# Design review: a nanobody against SecB

The target is preprotein translocase subunit SecB from Listeriaceae.

Target sequence, possibly a single domain: MESLELDLTIEQIRLTKVETNISVDKGSLSRKNEIEFSLGKGENNILLVTDKESIYDADTDNTLLYLEVEATYLIDGEFSGIEELSGDSEVRTHLTEPVLEQASLIVGFLTEKIFLSPMIVPPVELAVMEARIEKYLEEQGIENNRN

Starting nanobody, numbered sequentially and not by an antibody scheme: EVQLLESGGGLVQAGDSLRLSCAASGRTFLLVATGWFRQAPGKEREFVAAILWGSGNTYYADSVKGRFTISRDNAKNTVYLQMNSLKPEDTAIYYCAAVSLDSSDGDNFLDLIRYWGQGTQVTVSS

Co-folded model of the target and the binder:
């Protein structure tokens, strides 16, 4: 269990990357995301939290819209490494919520303009939701079979 | 909304194999996990297998481990359940089930299921 004795202040949230590969004829559109934690340039007092969002054609596995939204935090306090922040479920949820909320808005806007049909995606990290599912299965005595 | 459509059920002999399919359509971008439950007459619906869409991790009930394999075809939003070495005890209606990004909290995995298929009958005669 991580004990957070840090003061983290959000400085900015930026859309840092947008790539499109538009196709006229689409099957079902799917969404996946991944959150990356990293330290800022040359100093340990900047934390970067980046939400990487992919909207892809589920039939072809082609990515049609890819974007990165980055939150910048100022760190006041000491920590032993990024994993202290990214590995605690409560801390991770707190640190990722702002960038996920902004990414959800941006995805809705861009999908409306690009596909003429907005995708209203919940501001939820897929990995966190999967961890919750795994916890329930484990509590029922069903263990992960890494096939 | 998401629709789940099962297929592949039928009547087979003990020791035979069957493959069930679950095709997802609609707002499939909401899905996080897909799995199978089954319900024998007079019994409660029970967990069979699940696959997580992100990690690909798979889970099986003890009663089917080593005999059943769950897999996913990304290109068609389809999840399969390969059932080998079937036993009369496997006779049940098999339901495709899915957890959504907007699923409600609950006390167990069954409470997380947002979408259910209509079911497909599997009958294994001795």
């Amino acid at each position: 269990m991580e004990s957070l004795e840090l003061d983290l202040t959000i400085e900015q949230i930026r859309l840092t990357k947008v790539e499109t590969n538009i196709s006229v004829d689409k099957g079902s559109l799917s969404r996946k995301n991944e959150i990356e934690f990293s330290l800022g340039k040359g100093e340990n007092n900047i934390l970067l939290v980046t939400d990487k969002e992919s909207i892809y054609d589920a039939d072809t596995d082609n990515t049609l819209l890819y974007l990165e939204v980055e939150a910048t935090y100022l760190i006041d306090g000491e920590f032993s490494g990024i994993e202290e922040l990214s590995g605690d479920s409560e801390v991770r949820t707190h640190l990722t919520e702002p960038v996920l909320e902004q990414a959800s808005l941006i995805v809705g806007f861009l999908t409306e303009k690009i596909f003429l049909s907005p995708m209203i995606v919940p501001p939820v990290e897929l990995a966190v939701m999967e961890a919750r599912i795994e916890k329930y299965l484990e509590e029922q005595g069903i263990e992960n079979n890494r096939n | 909304e998401v629709q789940l459509l099962e297929s592949g059920g039928g009547l087979v002999q003990a020791g035979d194999s069957l493959r069930l399919s679950c095709a997802a359509s609609g707002r499939t971008f909401l899905l996080v996990a897909t799995g199978w439950f089954r319900q024998a007459p007079g019994k409660e619906r029970e967990f069979v297998a699940a696959i997580l869409w992100g990690s690909g991790n798979t889970y099986y009930a003890d009663s089917v481990k080593g005999r059943f394999t769950i897999s996913r075809d990304n290109a068609k939003n389809t999840v399969y359940l390969q059932m080998n070495s079937l036993k009369p005890e496997d006779t049940a209606i098999y339901y495709c089930a899915a957890v959504s990004l907007d699923s409600s909290d609950g006390d167990n995995f069954l409470d997380l299921i947002r979408y259910w298929g209509q079911g497909t009958q599997v009958t294994v005669s001795s």

Every structure and binding outcome here is a prediction, with no experimental measurement behind it.

## Round 1: p.Thr28Leu, p.Asp107Tyr, p.Leu112Val

Combining p.Thr28Leu in CDR1 with p.Asp107Tyr and p.Leu112Val in CDR3 leaves computed binding about level. The shorter Val112 loses leucine's contacts with target Ile133 and Tyr136, and in a shifted pose binder Phe109 leaves target Ile133 and Leu137. New contacts, including binder Tyr107 against target Pro123, may compensate, while Leu28 stays peripheral. The starting design remains the baseline.

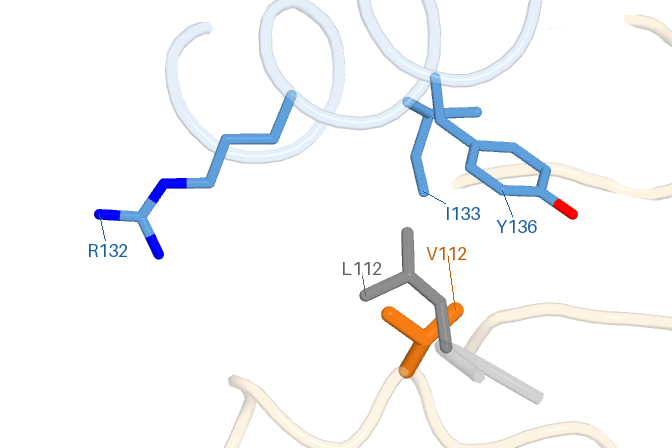
The p.Leu112Val edit near target Arg132, Ile133 and Tyr136, with the old side chain gray, the new one orange and target residues blue. The close-ups each come from a single predicted structure, whose polar contacts are dashed; the text goes by what most predictions agree on, which may be fewer bonds.

## Round 2: p.Phe29Leu, p.Gly54Asn, p.Phe109Tyr

With p.Phe29Leu, p.Gly54Asn and p.Phe109Tyr, one in each CDR, the design ties with the baseline in silico. Leu29 keeps target Met119 but gives up Ser30 and Val121. Asn54 adds packing against target Glu130, and Tyr109 adds a backbone hydrogen bond to target Gln140. Gains and losses may cancel, and none of the edits is kept.

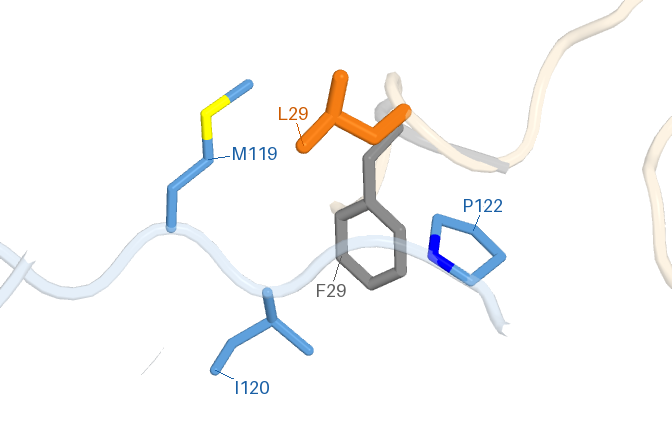
The p.Phe29Leu edit beside target Met119, Ile120 and Pro122, with the old binder laid onto the new pose.

## Round 3: p.Asn57Tyr, p.Thr58Lys, p.Asn108Thr

The CDR2 edits p.Asn57Tyr and p.Thr58Lys, with p.Asn108Thr in CDR3, are computed to be neutral. Tyr57 loses asparagine's hydrogen bond to target Glu134. Lys58 loses threonine's side-chain bond to target Asn145 but preserves the bond between their backbones, and Thr108 stays at the margin. The lost bonds appear dispensable in this combination, and the baseline stands.

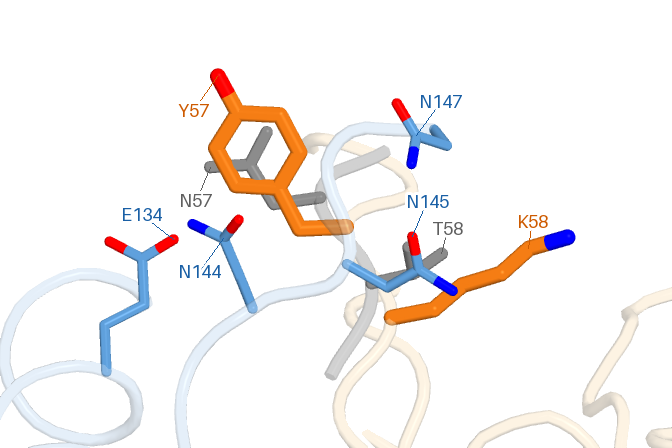
The p.Thr58Lys and p.Asn57Tyr edits with target Glu134, Asn144, Asn145 and Asn147.

## Round 4: p.Phe29Ile, p.Gly54Ser, p.Ser103Val

Together, p.Phe29Ile, p.Gly54Ser and p.Ser103Val give a predicted loss and are dropped. Ile29 lies against target Ser30 and Arg31, no longer reaching the hydrophobic Met119 and Val121. Ser54 preserves the backbone bond to target Glu130, and Val103 in CDR3 gains target Met129. Position 29 is therefore the likeliest cause, though it is not tested alone.

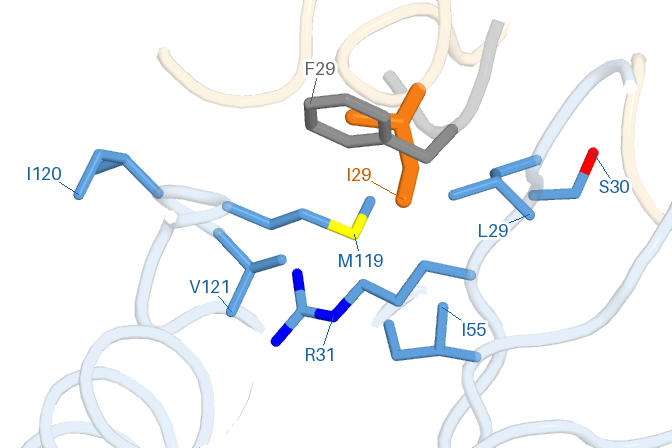
The p.Phe29Ile edit among target residues including Ser30, Arg31, Met119 and Val121.

## Round 5: p.Phe29Met, p.Phe109Leu, p.Leu112Glu

Computed binding goes down with p.Phe29Met, p.Phe109Leu and p.Leu112Glu. The pose shifts, Met29 only grazes the target loop around Met119, and Leu109 trades target Ile133 and Leu137 for Met129. Glu112 loses target Ile133 and Tyr136, plausibly because a carboxylate suits that nonpolar surface poorly. Any of these could contribute, and the baseline is unchanged.

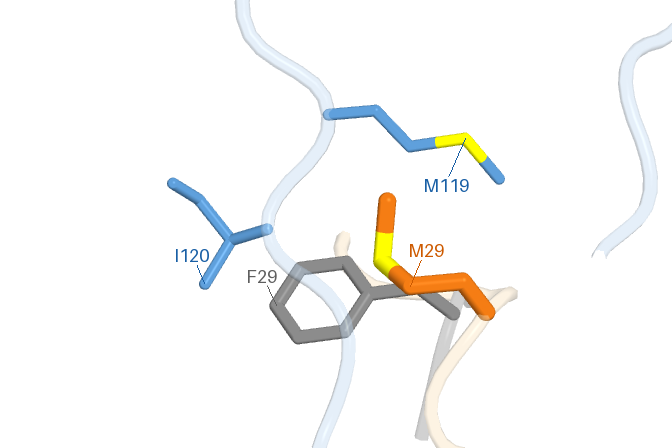
The p.Phe29Met edit near target Met119 and Ile120, with the old binder superimposed on the new pose.

## Round 6: p.Phe29Tyr

On its own, p.Phe29Tyr brings a predicted gain and becomes the baseline. The ring still rests on target Met119 and Val121, although contact with Ser30 fades, and the added hydroxyl bonds to the backbone of target Ile120. Binder Arg27 now bonds to that backbone too. Tyrosine seems to suit a loop that offers both hydrophobic side chains and accessible backbone polar groups.

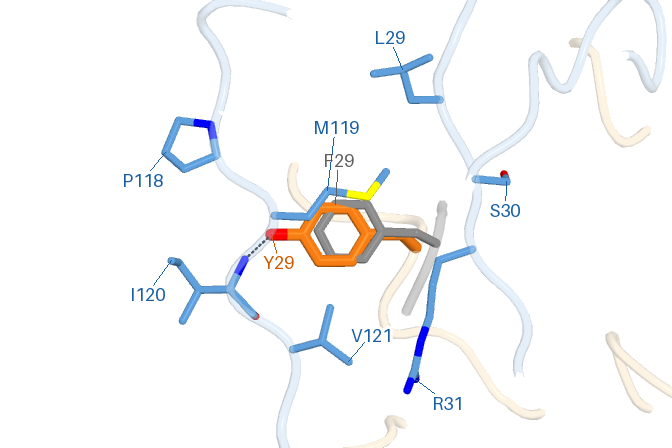
The p.Phe29Tyr edit with target residues including Met119, Ile120 and Val121.

## Round 7: p.Arg27Phe, p.Ala33Ser, p.Leu52Gly

The design carrying p.Arg27Phe, p.Ala33Ser and p.Leu52Gly underperforms in silico and is set aside. Phe27 cannot reproduce arginine's bond to target Ile120. In CDR2, Gly52 has no side chain to cover target Glu130, Ile133 and Glu134, and binder Gly54 and Ser55 lose their bonds to Glu130. Ser33 stays as marginal as alanine, so the other edits are more likely responsible.

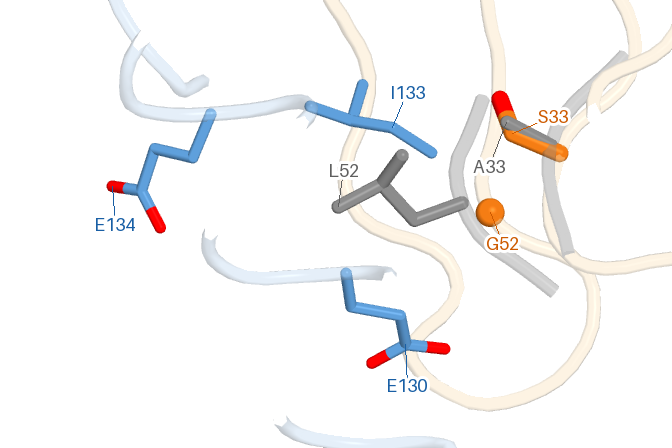
The p.Leu52Gly and p.Ala33Ser edits with target Glu130, Ile133 and Glu134.

## Round 8: p.Leu30Lys

A large predicted loss follows the single CDR1 edit p.Leu30Lys. Leucine sits against target Pro122, whereas lysine finds no lasting partner. Binder Arg27 and Tyr29 also lose their bonds to target Ile120, and Tyr29 leaves target Val121. This suggests that the nonpolar contact at position 30 holds the surrounding loop in place, and leucine stays.

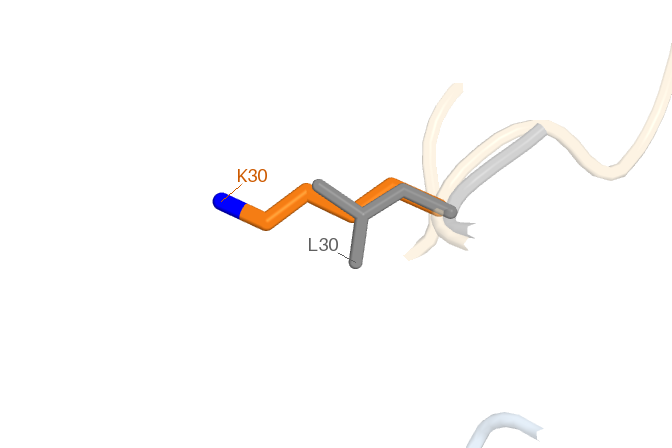
The p.Leu30Lys edit, with the old binder laid onto the new pose and no target residue close enough to draw.

## Round 9: p.Ser55Arg, p.Asp102Asn, p.Gly106Ser

No clear predicted change comes from p.Ser55Arg, p.Asp102Asn and p.Gly106Ser. Arg55 forms salt bridges with target Glu130 and Glu134, but binder Gly54 loses its bond to the former and Leu52 its contact with the latter. In CDR3, the backbone bond from position 106 moves from target Tyr136 to Arg132, while Asn102 remains peripheral. The charge pairing may only repay what is lost, and the baseline holds.

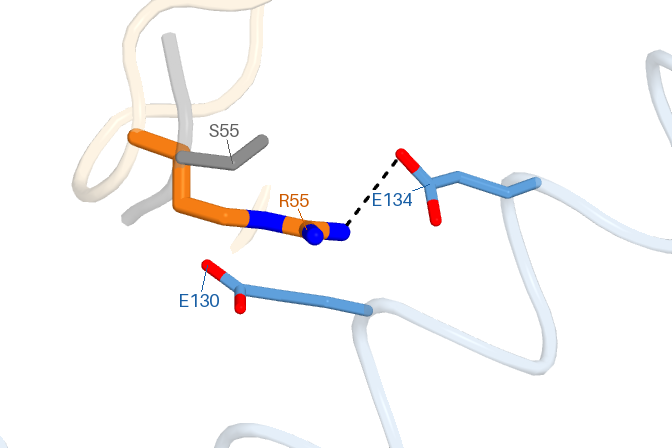
The p.Ser55Arg edit with target Glu130 and Glu134.

## Round 10: p.Leu52Phe, p.Ser55Asn, p.Phe109Tyr

With p.Leu52Phe, p.Ser55Asn and p.Phe109Tyr, the design is expected to be a stronger binder, and all three carry forward. Phe52 covers target Glu130, Ile133 and Glu134 as leucine does, and extends along the helix to Leu137. Asn55 keeps a side-chain bond to target Glu130, though the backbone bonds from binder positions 54 and 55 lapse. Tyr109 again adds a backbone bond to target Gln140. Since Tyr109 also appears in the neutral round 2, the larger ring at 52 is an attractive explanation, but it is not isolated.

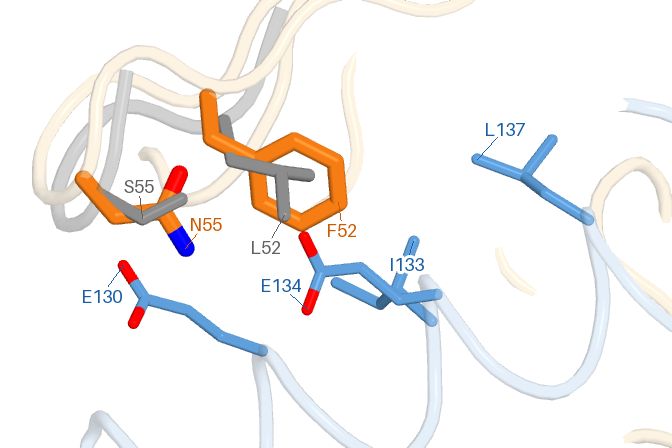
The p.Leu52Phe and p.Ser55Asn edits with target Glu130, Ile133, Glu134 and Leu137.

## Round 11: p.Val32Ala, p.Ala33Ser, p.Asn108Ala

The set p.Val32Ala, p.Ala33Ser and p.Asn108Ala is computed to be favorable and forms the new baseline. The edited residues' contacts do not explain this: Ala32 gives up valine's packing along the target helix from Leu126 to Ile133, and Ser33 and Ala108 add none. Elsewhere, binder Gly54, Asn55 and Tyr59 gain hydrogen bonds to target Glu130, Glu134 and Glu138, respectively. Less bulk in CDR1 may let CDR2 settle against the helix.

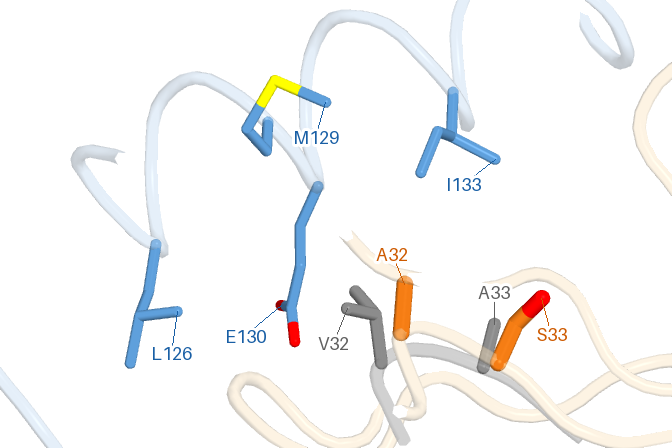
The p.Val32Ala and p.Ala33Ser edits with target Leu126, Met129, Glu130 and Ile133.

## Round 12: p.Phe52Gln

Computed binding goes down sharply with p.Phe52Gln, so phenylalanine stays. Its ring spans the target helix from Glu130 to Leu137, whereas the glutamine variant cannot be placed reliably enough to read its contacts. A flexible amide is presumably a poor substitute for a broad nonpolar face over target Ile133 and Leu137.

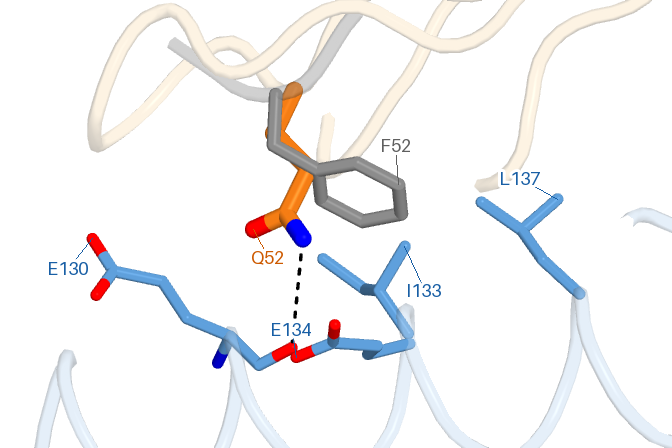
The p.Phe52Gln edit with target Glu130, Ile133, Glu134 and Leu137.

## Round 13: p.Trp53Met

The CDR2 edit p.Trp53Met makes little difference in silico and is not adopted. Tryptophan and methionine both merely brush target Glu130. Despite lying next to binder Phe52, this side chain appears to contribute little to the interface.

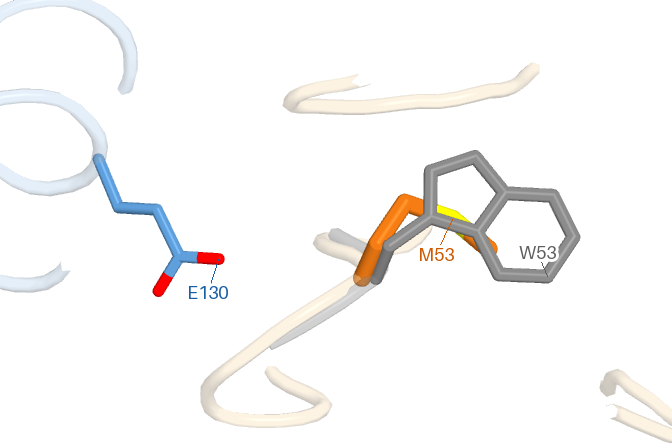
The p.Trp53Met edit beside target Glu130.

## Round 14: p.Tyr29Asp, p.Phe52His, p.Asn57Asp

After p.Tyr29Asp, p.Phe52His and p.Asn57Asp, the design is expected to be a much weaker binder and is discarded. Asp29 loses the target loop from Met119 to Val121, and His52 retains only target Ile133. Asp57 loses target Asn144 and Glu134, whose like charge may repel it. The binder adopts a different pose, making individual effects hard to separate.

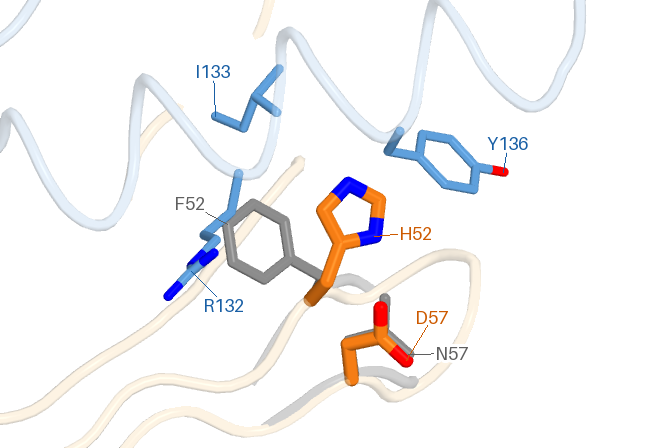
The p.Phe52His and p.Asn57Asp edits near target Arg132, Ile133 and Tyr136, with the old binder overlaid on the new pose.

## Round 15: p.Tyr109Lys

In CDR3, p.Tyr109Lys is computed to be strongly unfavorable, and tyrosine is retained. Lysine keeps neither the packing against target Ile133 and Leu137 nor the backbone bond to Gln140. Binder Phe47, Tyr59 and Gly106 also lose contacts with target Leu137, Glu138 and Tyr136, respectively. A charge in place of the ring probably unsettles this whole hydrophobic patch.

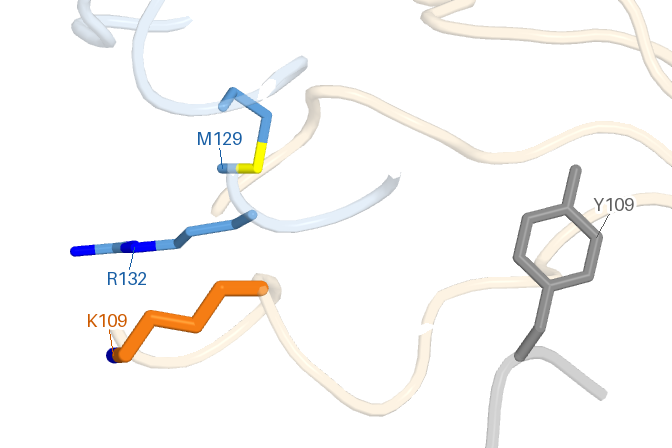
The p.Tyr109Lys edit near target Met129 and Arg132, with the old binder laid onto the new pose.

## Round 16: p.Asn57Ser, p.Leu101Tyr, p.Tyr109Leu

The combination of p.Asn57Ser, p.Leu101Tyr and p.Tyr109Leu underperforms the baseline in silico and is not kept. Ser57 still bonds to target Glu134 but leaves Asn144, and Leu109 holds only target Leu137. Tyr101 in CDR3 leaves target Met129 and bonds to Glu130, while binder Asn55 loses its side-chain bond to that glutamate. The new bond may simply replace an old one, leaving the reduced packing uncompensated.

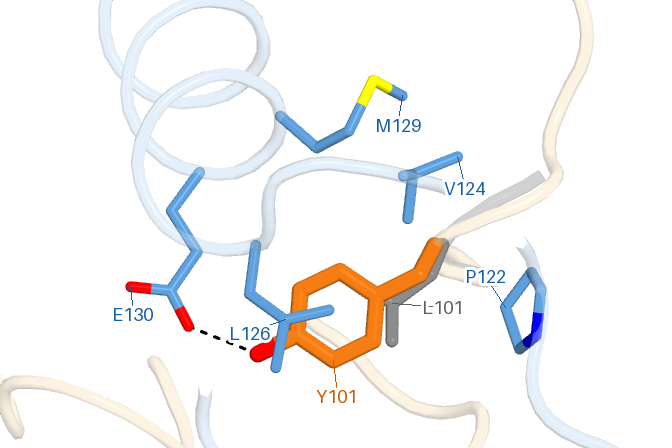
The p.Leu101Tyr edit with target residues including Leu126, Met129 and Glu130.

## Round 17: p.Ala32Gly, p.Phe52Leu, p.Asn55Leu

Applying p.Ala32Gly, p.Phe52Leu and p.Asn55Leu yields a predicted loss, so the baseline stays. Leu52 keeps target Ile133 and Glu134 but falls short of Glu130 and Leu137. Leu55 retains the backbone bond to target Glu130, yet its side chain cannot hydrogen-bond to the glutamates. Gly32 is as peripheral as alanine, which points tentatively to the CDR2 edits.

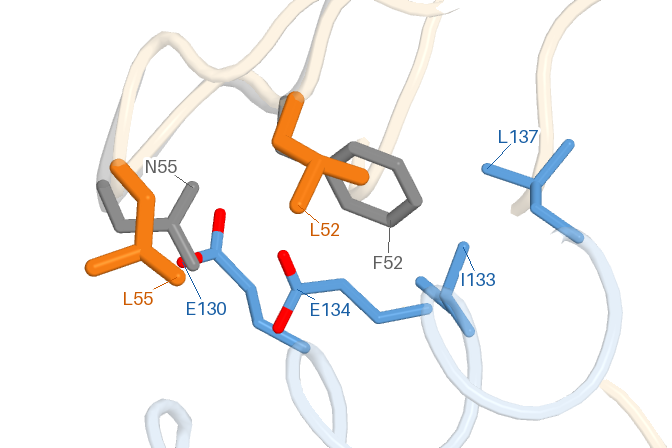
The p.Phe52Leu and p.Asn55Leu edits with target Glu130, Ile133, Glu134 and Leu137.

## Round 18: p.Ala32Val, p.Phe52Asn, p.Asn55Ser

With p.Ala32Val, p.Phe52Asn and p.Asn55Ser, computed binding goes down and the edits are dropped. Val32 regains target Leu126 and Met129, but Asn52 contacts only target Glu130. Binder Ser55, Asn57 and Tyr59 all lack the baseline's bonds to target Glu134. The restored CDR1 packing apparently cannot offset the losses in CDR2.

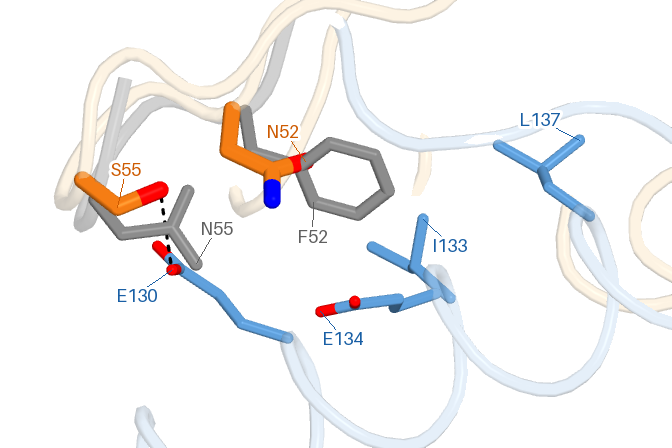
The p.Phe52Asn and p.Asn55Ser edits with target Glu130, Ile133, Glu134 and Leu137.

## The final design

The best design comes from round 11 and far outperforms the start in silico, with a confidently predicted interface. It carries p.Phe29Tyr, p.Val32Ala, p.Ala33Ser, p.Leu52Phe, p.Ser55Asn, p.Asn108Ala and p.Phe109Tyr.

Final sequence: EVQLLESGGGLVQAGDSLRLSCAASGRTYLLASTGWFRQAPGKEREFVAAIFWGNGNTYYADSVKGRFTISRDNAKNTVYLQMNSLKPEDTAIYYCAAVSLDSSDGDAYLDLIRYWGQGTQVTVSS

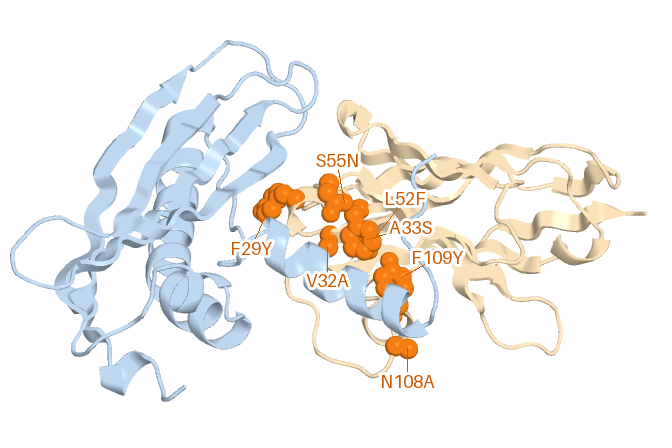
The final complex, with the target pale blue, the binder pale orange and side chains that differ from the start as orange spheres.

## What this target wants from a binder

The predictions favor aromatic cover over target Ile133 and Leu137, supplied by binder Phe52 and Tyr109 with support from Phe47, Tyr59, Val99 and Leu112. Alongside it, they favor hydrogen-bond donors facing target Glu130, Glu134 and Glu138, such as binder Asn55 and Tyr59. On the target loop from Met119 to Pro122, the preferred arrangement is binder Tyr29 for its ring and hydroxyl, nonpolar Leu30, and Arg27 bonding to the backbone. Alanine at binder position 32 is favored only as part of a combination, and position 53 tolerates methionine.

The clearest things to avoid are lysine at binder positions 30 or 109 and glutamine at 52, each a large predicted loss alone. Combinations that shrink position 52, put leucine at 109, or bring acidic side chains to 29, 57 or 112 also fare worse in silico.